# Antibody Fv variants against a bacterial lipoyl-binding domain

The target was a bacterial lipoyl-binding domain-containing protein, possibly a single domain of it. Its site spanned strands and loops, combining many acidic side chains with exposed leucine, isoleucine and methionine and a run of threonines.

Target sequence: MTSTPLLMPQLGNEITEAEVTEWLKQPGDTVEKDELVVIITTTKMSMELEAPAAGKLGEILVPEGELAEVGAALTMIESR

Starting Fv: VH: EVQLLESGGGLVQPGGSLRLSCAASGFNFSSGAMSWVRQAPGKGLEWVSSISGGGDITYYADSVKGRFTISRDNSKNTLYLQMNSLRAEDTAVYYCARLLYTKSKGGYGYAVWGQGTTVTVSS VL: QAVLTQPASLSASPGASASLTCTLRSGFSVDGFSIYWYQQKPGSPPQYLLRYQSDSKKQQGSGVPSRFSGSKDASANAGILLISGLQSEDEADYYCMIIHGGRWVFGGGTKLTVL

Predicted starting complex, target first:
């Protein structure tokens, strides 16, 4: 079993964190690589993040409405 | 098949109330946010309100804040919009909508829209 | 100060191309948003056309012809919907949309006339 983290990406030199605004998948859902799984937001941008690997979505580490720093794991993808 | 079906529209006098419903099927309703969008006759699309998958977080357009309440019942796969203190400018077709990633049928859909339900606020 | 600005109308001939713009207000960076595009014909709900974030992060709606495509003009801070090979059936209203912080933000729409 392999766990791949979905990380909060670098959004620009001045941006150190973003809000997780909507999870598009829930723990236990099967996802494909590059499938959209979560929306993150700053004051001037919002983006959908893609699954880094195929597998099952793990525990939500940063719930909707909460901030995460760049590089923080938002969830894990559990692959066989 | 993914479907959204709105109901509860009708004719109402200013100051009245209506409750809209949106029945969802064919996808995991509870996993993501739902939205209401309206369109007045001859006008563009106007976002009204959104609610998170769990129902804990709500957002409202300034034009409806304090008068409308969005809610959901995940056990019934149903989205609601309680509309109070209705005004003539609330006259519109009301759509429920969802961002939904689907791979079936050779493409991705990022918004599923219902057919709409008409609300008319008139003396 | 609308967040998204679209020209109210645009005309083009059958077989030509139409370029529909969706300009973000200062303070929003087009590179930081997916631009969603919808087509609406009279009496019908909007229909999803496509999402464009970048050339590697884009999706076409099911059944939407490949002559519909999205792009961005970063210098103009705008999303662009290109419709090539215009057909009479493309006559419709076109809306752009972004999502910011759980809120949906629509442009005012462009009425495309094919004559």
């Amino acid at each position: 079993m392999t766990s791949t983290p979905l990380l909060m990406p670098q959004l620009g030199n001045e941006i150190t964190e973003a809000e997780v605004t909507e999870w598009l998948k829930q723990p236990g859902d099967t996802v494909e690589k590059d499938e959209l799984v979560v929306i993150i937001t700053t004051t001037k941008m919002s983006m959908e993040l893609e699954a880094p690997a195929a597998g099952k979505l793990g525990e939500i580490l940063v719930p909707e409405g909460e901030l995460a720093e760049v590089g923080a794991a938002l969830t894990m993808i559990e692959s066989r | 098949e993914v479907q959204l079906l709105e109901s509860g529209g009708g004719l109402v006098q200013p100051g009245g109330s209506l409750r809209l419903s949106c029945a969802a099927s064919g996808f995991n309703f509870s996993s993501g946010a739902m939205s209401w969008v309206r369109q007045a006759p001859g006008k563009g699309l106007e976002w009204v309100s959104s609610i998170s998958g769990g129902g804990d977080i709500t957002y409202y357009a300034d034009s409806v804040k304090g008068r409308f309440t969005i809610s959901r019942d995940n056990s019934k796969n149903t989205l609601y919009l309680q509309m109070n203190s209705l005004r003539a400018e609330d006259t519109a077709v009301y759509y429920c909508a969802r961002l939904l990633y689907t791979k079936s049928k050779g493409g991705y859909g990022y918004a599923v829209w219902g057919q709409g339900t008409t609300v008319t606020v008139s003396s | 100060q609308a967040v998204l600005t679209q020209p109210a109308s645009l005309s083009a001939s059958p077989g030509a191309s139409a370029s529909l713009t969706c300009t973000l207000r200062s303070g929003f960076s087009v590179d930081g948003f997916s631009i969603y595009w919808y087509q609406q014909k009279p009496g019908s709900p909007p229909q999803y056309l496509l999402r464009y974030q970048s050339d590697s992060k884009k999706q076409q709606g099911s059944g939407v012809p490949s002559r519909f495509s999205g792009s961005k003009d970063a210098s103009a801070n705008a999303g662009i919907l290109l419709i090539s090979g215009l057909q009479s059936e493309d006559e419709a209203d076109y809306y752009c949309m972004i999502i910011h912080g759980g809120r949906w933000v629509f442009g005012g729409g462009t009425k495309l006339t094919v004559l």

All structures were predicted, and the binding outcomes were computed from their interfaces rather than measured. Binder residues are marked HC (heavy chain) or LC (light chain), unmarked residues are the target's, and numbering is sequential along each chain. Each step mutated the parent, meaning the best design up to that point.

1. LC S34T and LC H100T were made together. In CDR-L1, LC Ser34 had hydrogen-bonded to Glu48, while LC His100 in CDR-L3 had rested against Thr41 and Thr43 and bonded to the backbone of Thr42 and Thr43. The result was a large predicted loss. The complex could not be modelled reliably, so the cost of each threonine remained unknown.

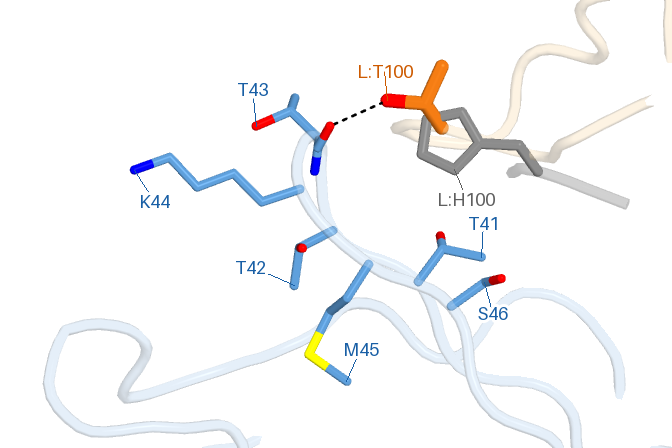
LC H100T beside target residues Thr41 to Ser46, with the old side chain gray, the new one orange and the target's residues blue. These views use one predicted model apiece and draw its polar contacts as dashes; only those that persist from model to model count as bonds in the text.

2. LC F33H and LC H100L changed the same histidine along with a CDR-L1 phenylalanine that had lain across Lys44, Met45 and Ser46. This variant was predicted to bind more weakly. No dependable structure emerged, though a smaller, more polar ring at LC 33 may have covered that stretch poorly.

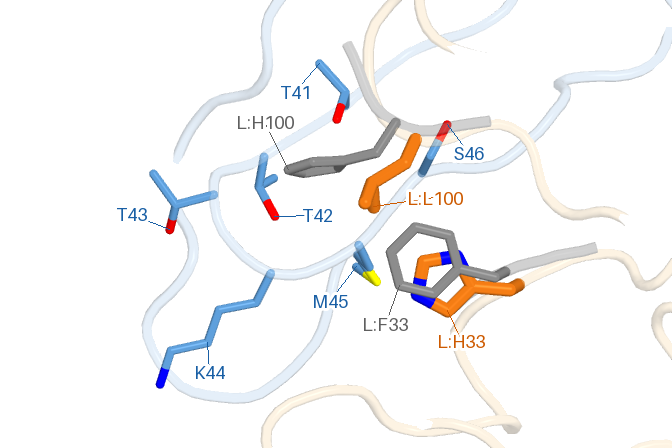
LC F33H and LC H100L with target residues Thr41 to Ser46.

3. HC N28H and HC A33R both fell in CDR-H1. HC Asn28 had grazed Asp29, and HC Ala33 had sat against Glu22, hydrogen-bonding to it through the backbone. The pair was computed to be unfavorable, and its placement on the target was uncertain. Arginine may have been too bulky despite its complementary charge, but neither mutation was tested alone.

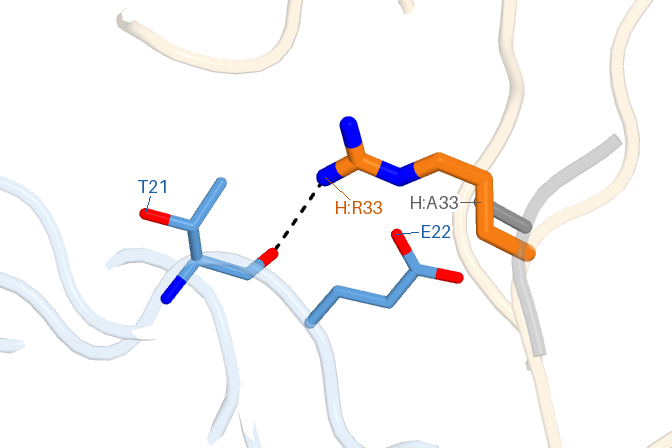
HC A33R near target Thr21 and Glu22.

4. LC H100F, on its own, replaced the histidine that had touched Thr41 and Thr43 and bonded to the loop backbone. A large predicted gain made this the new parent. LC Phe100 gave up the hydrogen bonds, kept both threonine contacts and reached Met45, while neighboring LC Ile99 settled against Ile39. Threonine methyl groups and methionine offer a nonpolar surface, which probably suited a phenyl ring better than polar imidazole.

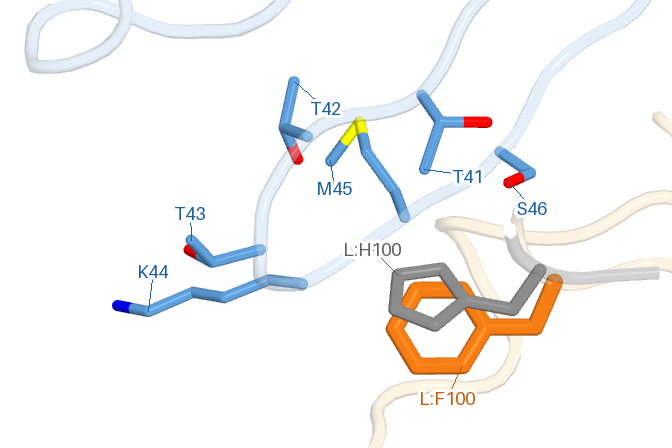
LC H100F alongside target residues Thr41 to Ser46.

5. HC S52W altered a CDR-H2 serine that had only brushed Glu64. The variant was predicted to bind much more weakly and gave no trustworthy model of the complex. The likeliest explanation was too little room for an indole ring.

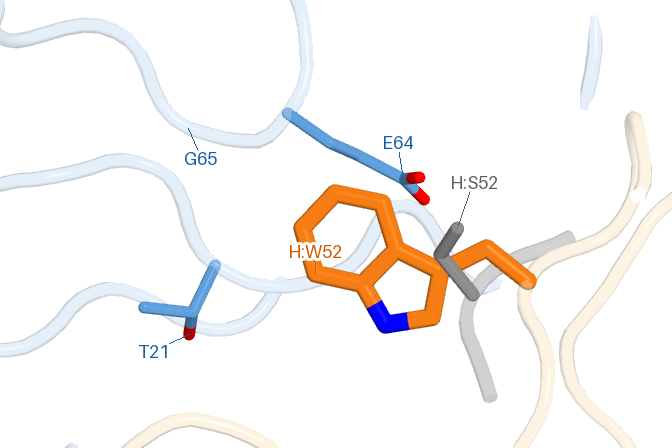
HC S52W with target Thr21, Glu64 and Gly65.

6. HC G55R was paired with LC F100H. HC Gly55 in CDR-H2 had made no consistent contact, whereas LC Phe100 had covered Thr41, Thr43 and Met45. The combination was computed to be strongly unfavorable. HC Arg55 leaned on Glu64, and LC His100 regained a hydrogen bond to the Thr42 backbone but lost the nonpolar packing. Given step 4, removing the phenylalanine was the probable cause.

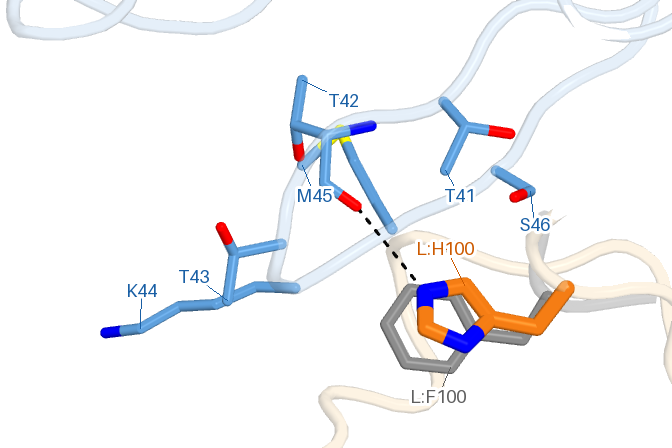
LC F100H next to target residues Thr41 to Ser46.

7. LC G32V and LC I99N changed a CDR-L1 glycine that had paired backbone to backbone with Ser46, and the CDR-L3 isoleucine touching Ile39. A large predicted loss followed, with no reliable binding geometry. Valine might have distorted the backbone pairing, or asparagine might have spoiled the hydrophobic contact; the two could not be separated.

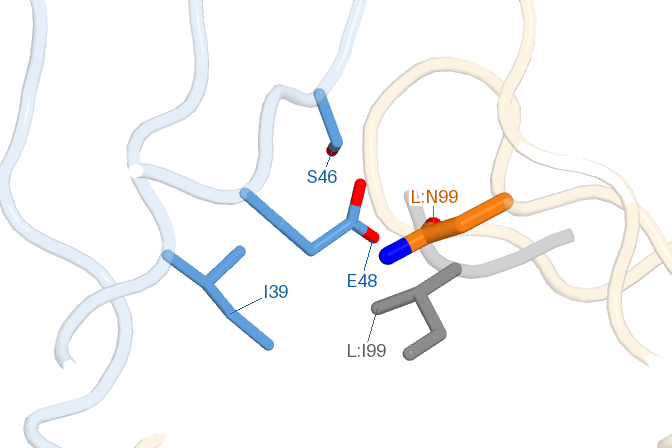
LC I99N with target Ile39, Ser46 and Glu48.

8. HC Y110I and LC W104R were introduced together. HC Tyr110 in CDR-H3 had rested on Leu36, and LC Trp104 in CDR-L3 had lacked a regular partner on the target. The variant was predicted to bind more tightly and became the parent. HC Ile110 kept the Leu36 contact, while LC Arg104 formed a salt bridge with Glu22. The added charge pair was a plausible reason, although the isoleucine may also have contributed.

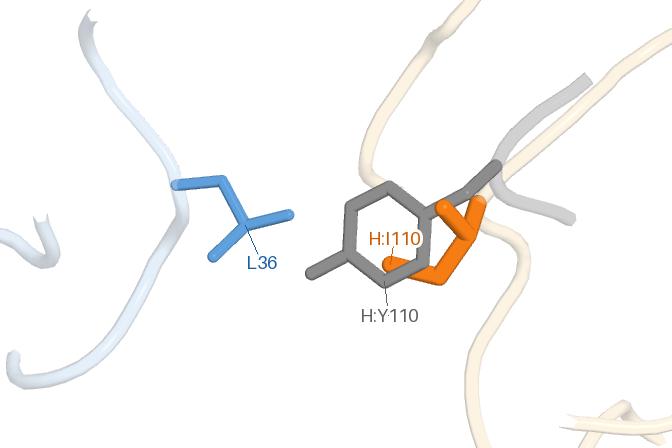
HC Y110I beside target Leu36.

9. HC G55R and LC F100H were applied to this new parent, again replacing a glycine with no lasting contact and the ring over Thr41, Thr43 and Met45. The outcome was a predicted loss. HC Arg55 only skimmed Pro63 and Glu64, and LC His100 made glancing contacts with Thr41, Thr42, Thr43 and Ser46. Poorer packing at LC 100 again seemed responsible.

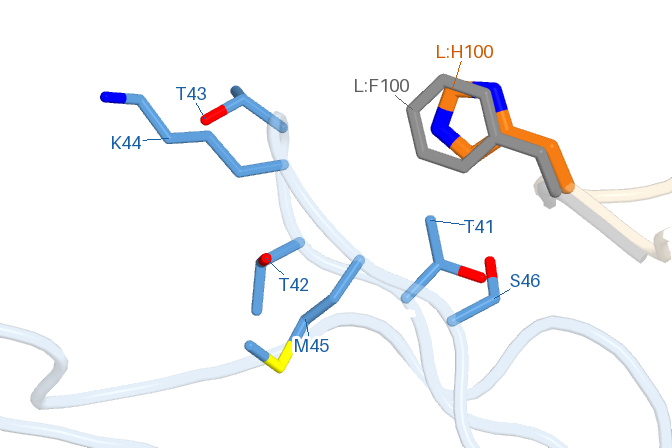
LC F100H and target residues Thr41 to Ser46.

10. HC S31N lengthened a CDR-H1 side chain that had lain against Lys25 and Gln26. Predicted binding was essentially unchanged, and the parent was kept. HC Asn31 still touched Gln26 but exchanged the Lys25 contact for a hydrogen bond to Asp29, apparently an even trade.

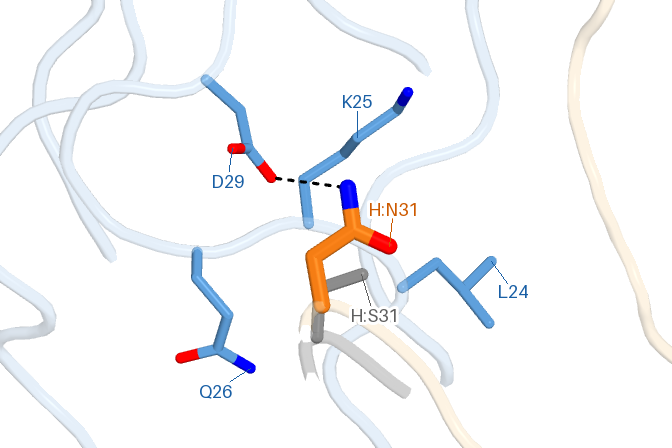
HC S31N among target Leu24, Lys25, Gln26 and Asp29.

11. HC N28D changed the asparagine that had lightly touched Asp29. This mutation was computed to be unfavorable. HC Asp28 placed a negative charge close to that of Asp29, and because the side chain's size hardly changed, repulsion was the likely cause.

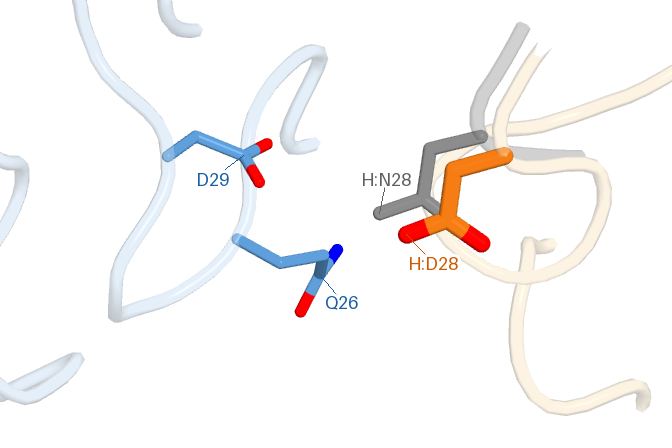
HC N28D near target Gln26 and Asp29.

12. HC S31A and HC A33G trimmed the serine contacting Lys25 and Gln26 and the alanine contacting Glu22. Neither a gain nor a loss was predicted, so the parent stayed. HC Ala31 retained both neighbors, and HC Gly33 made a backbone hydrogen bond to Glu22. The hydroxyl and methyl groups removed seemed dispensable, at least in combination.

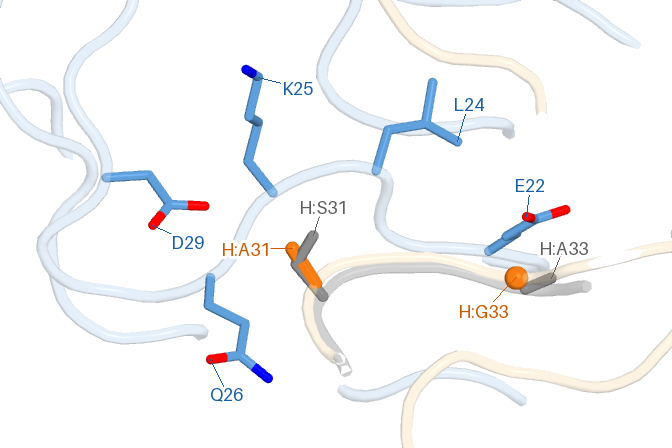
HC S31A and HC A33G with target Glu22, Leu24, Lys25, Gln26 and Asp29.

13. HC K103R and LC R51K each exchanged one basic residue for another. HC Lys103 in CDR-H3 had touched Glu32. LC Arg51, a framework residue, had lain against Leu36 and Glu48 and formed salt bridges with Glu48 and Glu50. The variant was predicted to bind far more weakly and could not be placed with confidence. Lysine may have been unable to span both glutamates as arginine's broad guanidinium group had, though the HC mutation could also have mattered.

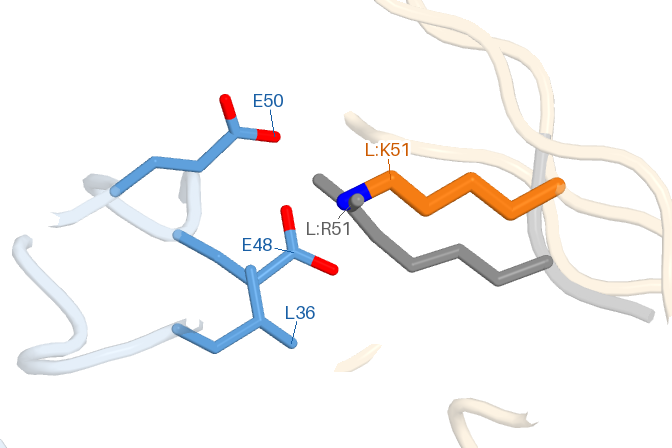
LC R51K with target Leu36, Glu48 and Glu50.

14. LC R104K replaced the arginine salt-bridged to Glu22. The predicted loss was large, even though LC Lys104 kept the bridge. Elsewhere, contacts disappeared between HC Leu99 and Leu24, HC Tyr101 and Glu35, and LC Phe33 and Lys44. Meanwhile HC Ser52 gained a hydrogen bond to Glu64, and HC Lys103 reached Lys25 and Glu35. The Fv may have shifted, but the contacts did not clearly explain the size of the loss.

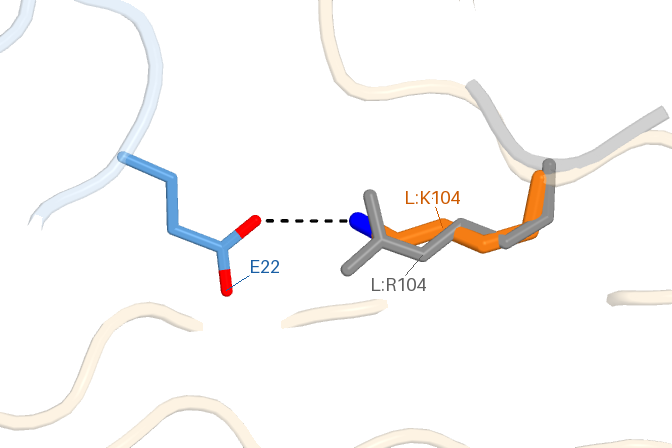
LC R104K beside target Glu22.

15. HC S52T and HC G55R changed the CDR-H2 serine at the edge of Glu64 and the nearby glycine, which had no consistent partner. The pair was computed to be favorable and was carried forward. HC Thr52 lay against Glu22 and Glu64 and hydrogen-bonded to the latter. HC Arg55 also met Glu64, with hydrogen bonds involving each residue's backbone, and the HC Gly54 backbone bonded to it too. Enclosing Glu64 probably outweighed the lost contacts of HC Ala33 with Glu22 and LC Phe33 with Lys44, though neither mutation could be credited alone.

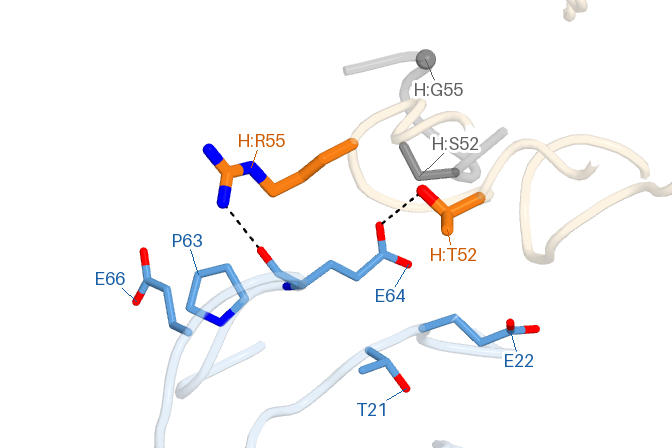
HC S52T and HC G55R with target Thr21, Glu22, Pro63, Glu64 and Glu66.

The best design came from step 15 and carried HC S52T, G55R and Y110I with LC H100F and W104R. It was predicted to bind much more tightly than the start, and its interface was modelled with confidence.

Final Fv: VH: EVQLLESGGGLVQPGGSLRLSCAASGFNFSSGAMSWVRQAPGKGLEWVSSITGGRDITYYADSVKGRFTISRDNSKNTLYLQMNSLRAEDTAVYYCARLLYTKSKGGYGIAVWGQGTTVTVSS VL: QAVLTQPASLSASPGASASLTCTLRSGFSVDGFSIYWYQQKPGSPPQYLLRYQSDSKKQQGSGVPSRFSGSKDASANAGILLISGLQSEDEADYYCMIIFGGRRVFGGGTKLTVL

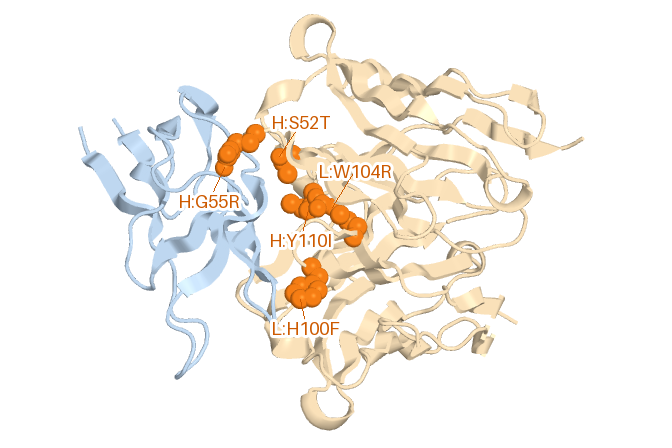
The whole final complex, with the target pale blue, the binder pale orange and side chains that differ from the start as orange spheres.

Overall, the predictions favored nonpolar side chains over the target's hydrophobic patches. The clearest case was phenylalanine at LC 100, covering Thr41, Thr43 and Met45. LC Phe33 on Met45, LC Ile99 on Ile39 and HC Ile110 on Leu36 fitted the same pattern, although none was tested singly.

The acidic residues were best matched by arginines and hydrogen-bond donors: LC Arg104 at Glu22, LC Arg51 across Glu48 and Glu50, LC Ser34 and LC Tyr36 at Glu48, and HC Thr52 together with HC Arg55 at Glu64. LC Gly32 and LC Gly101 supplied backbone bonds to Ser46, while HC 31 and HC 33 tolerated the small residues tried.

The predictions disfavored histidine at LC 100, a bulky ring at HC 52 and an acid at HC 28. They also disfavored lysine at LC 104, where matching the target's charge was not enough to replace arginine.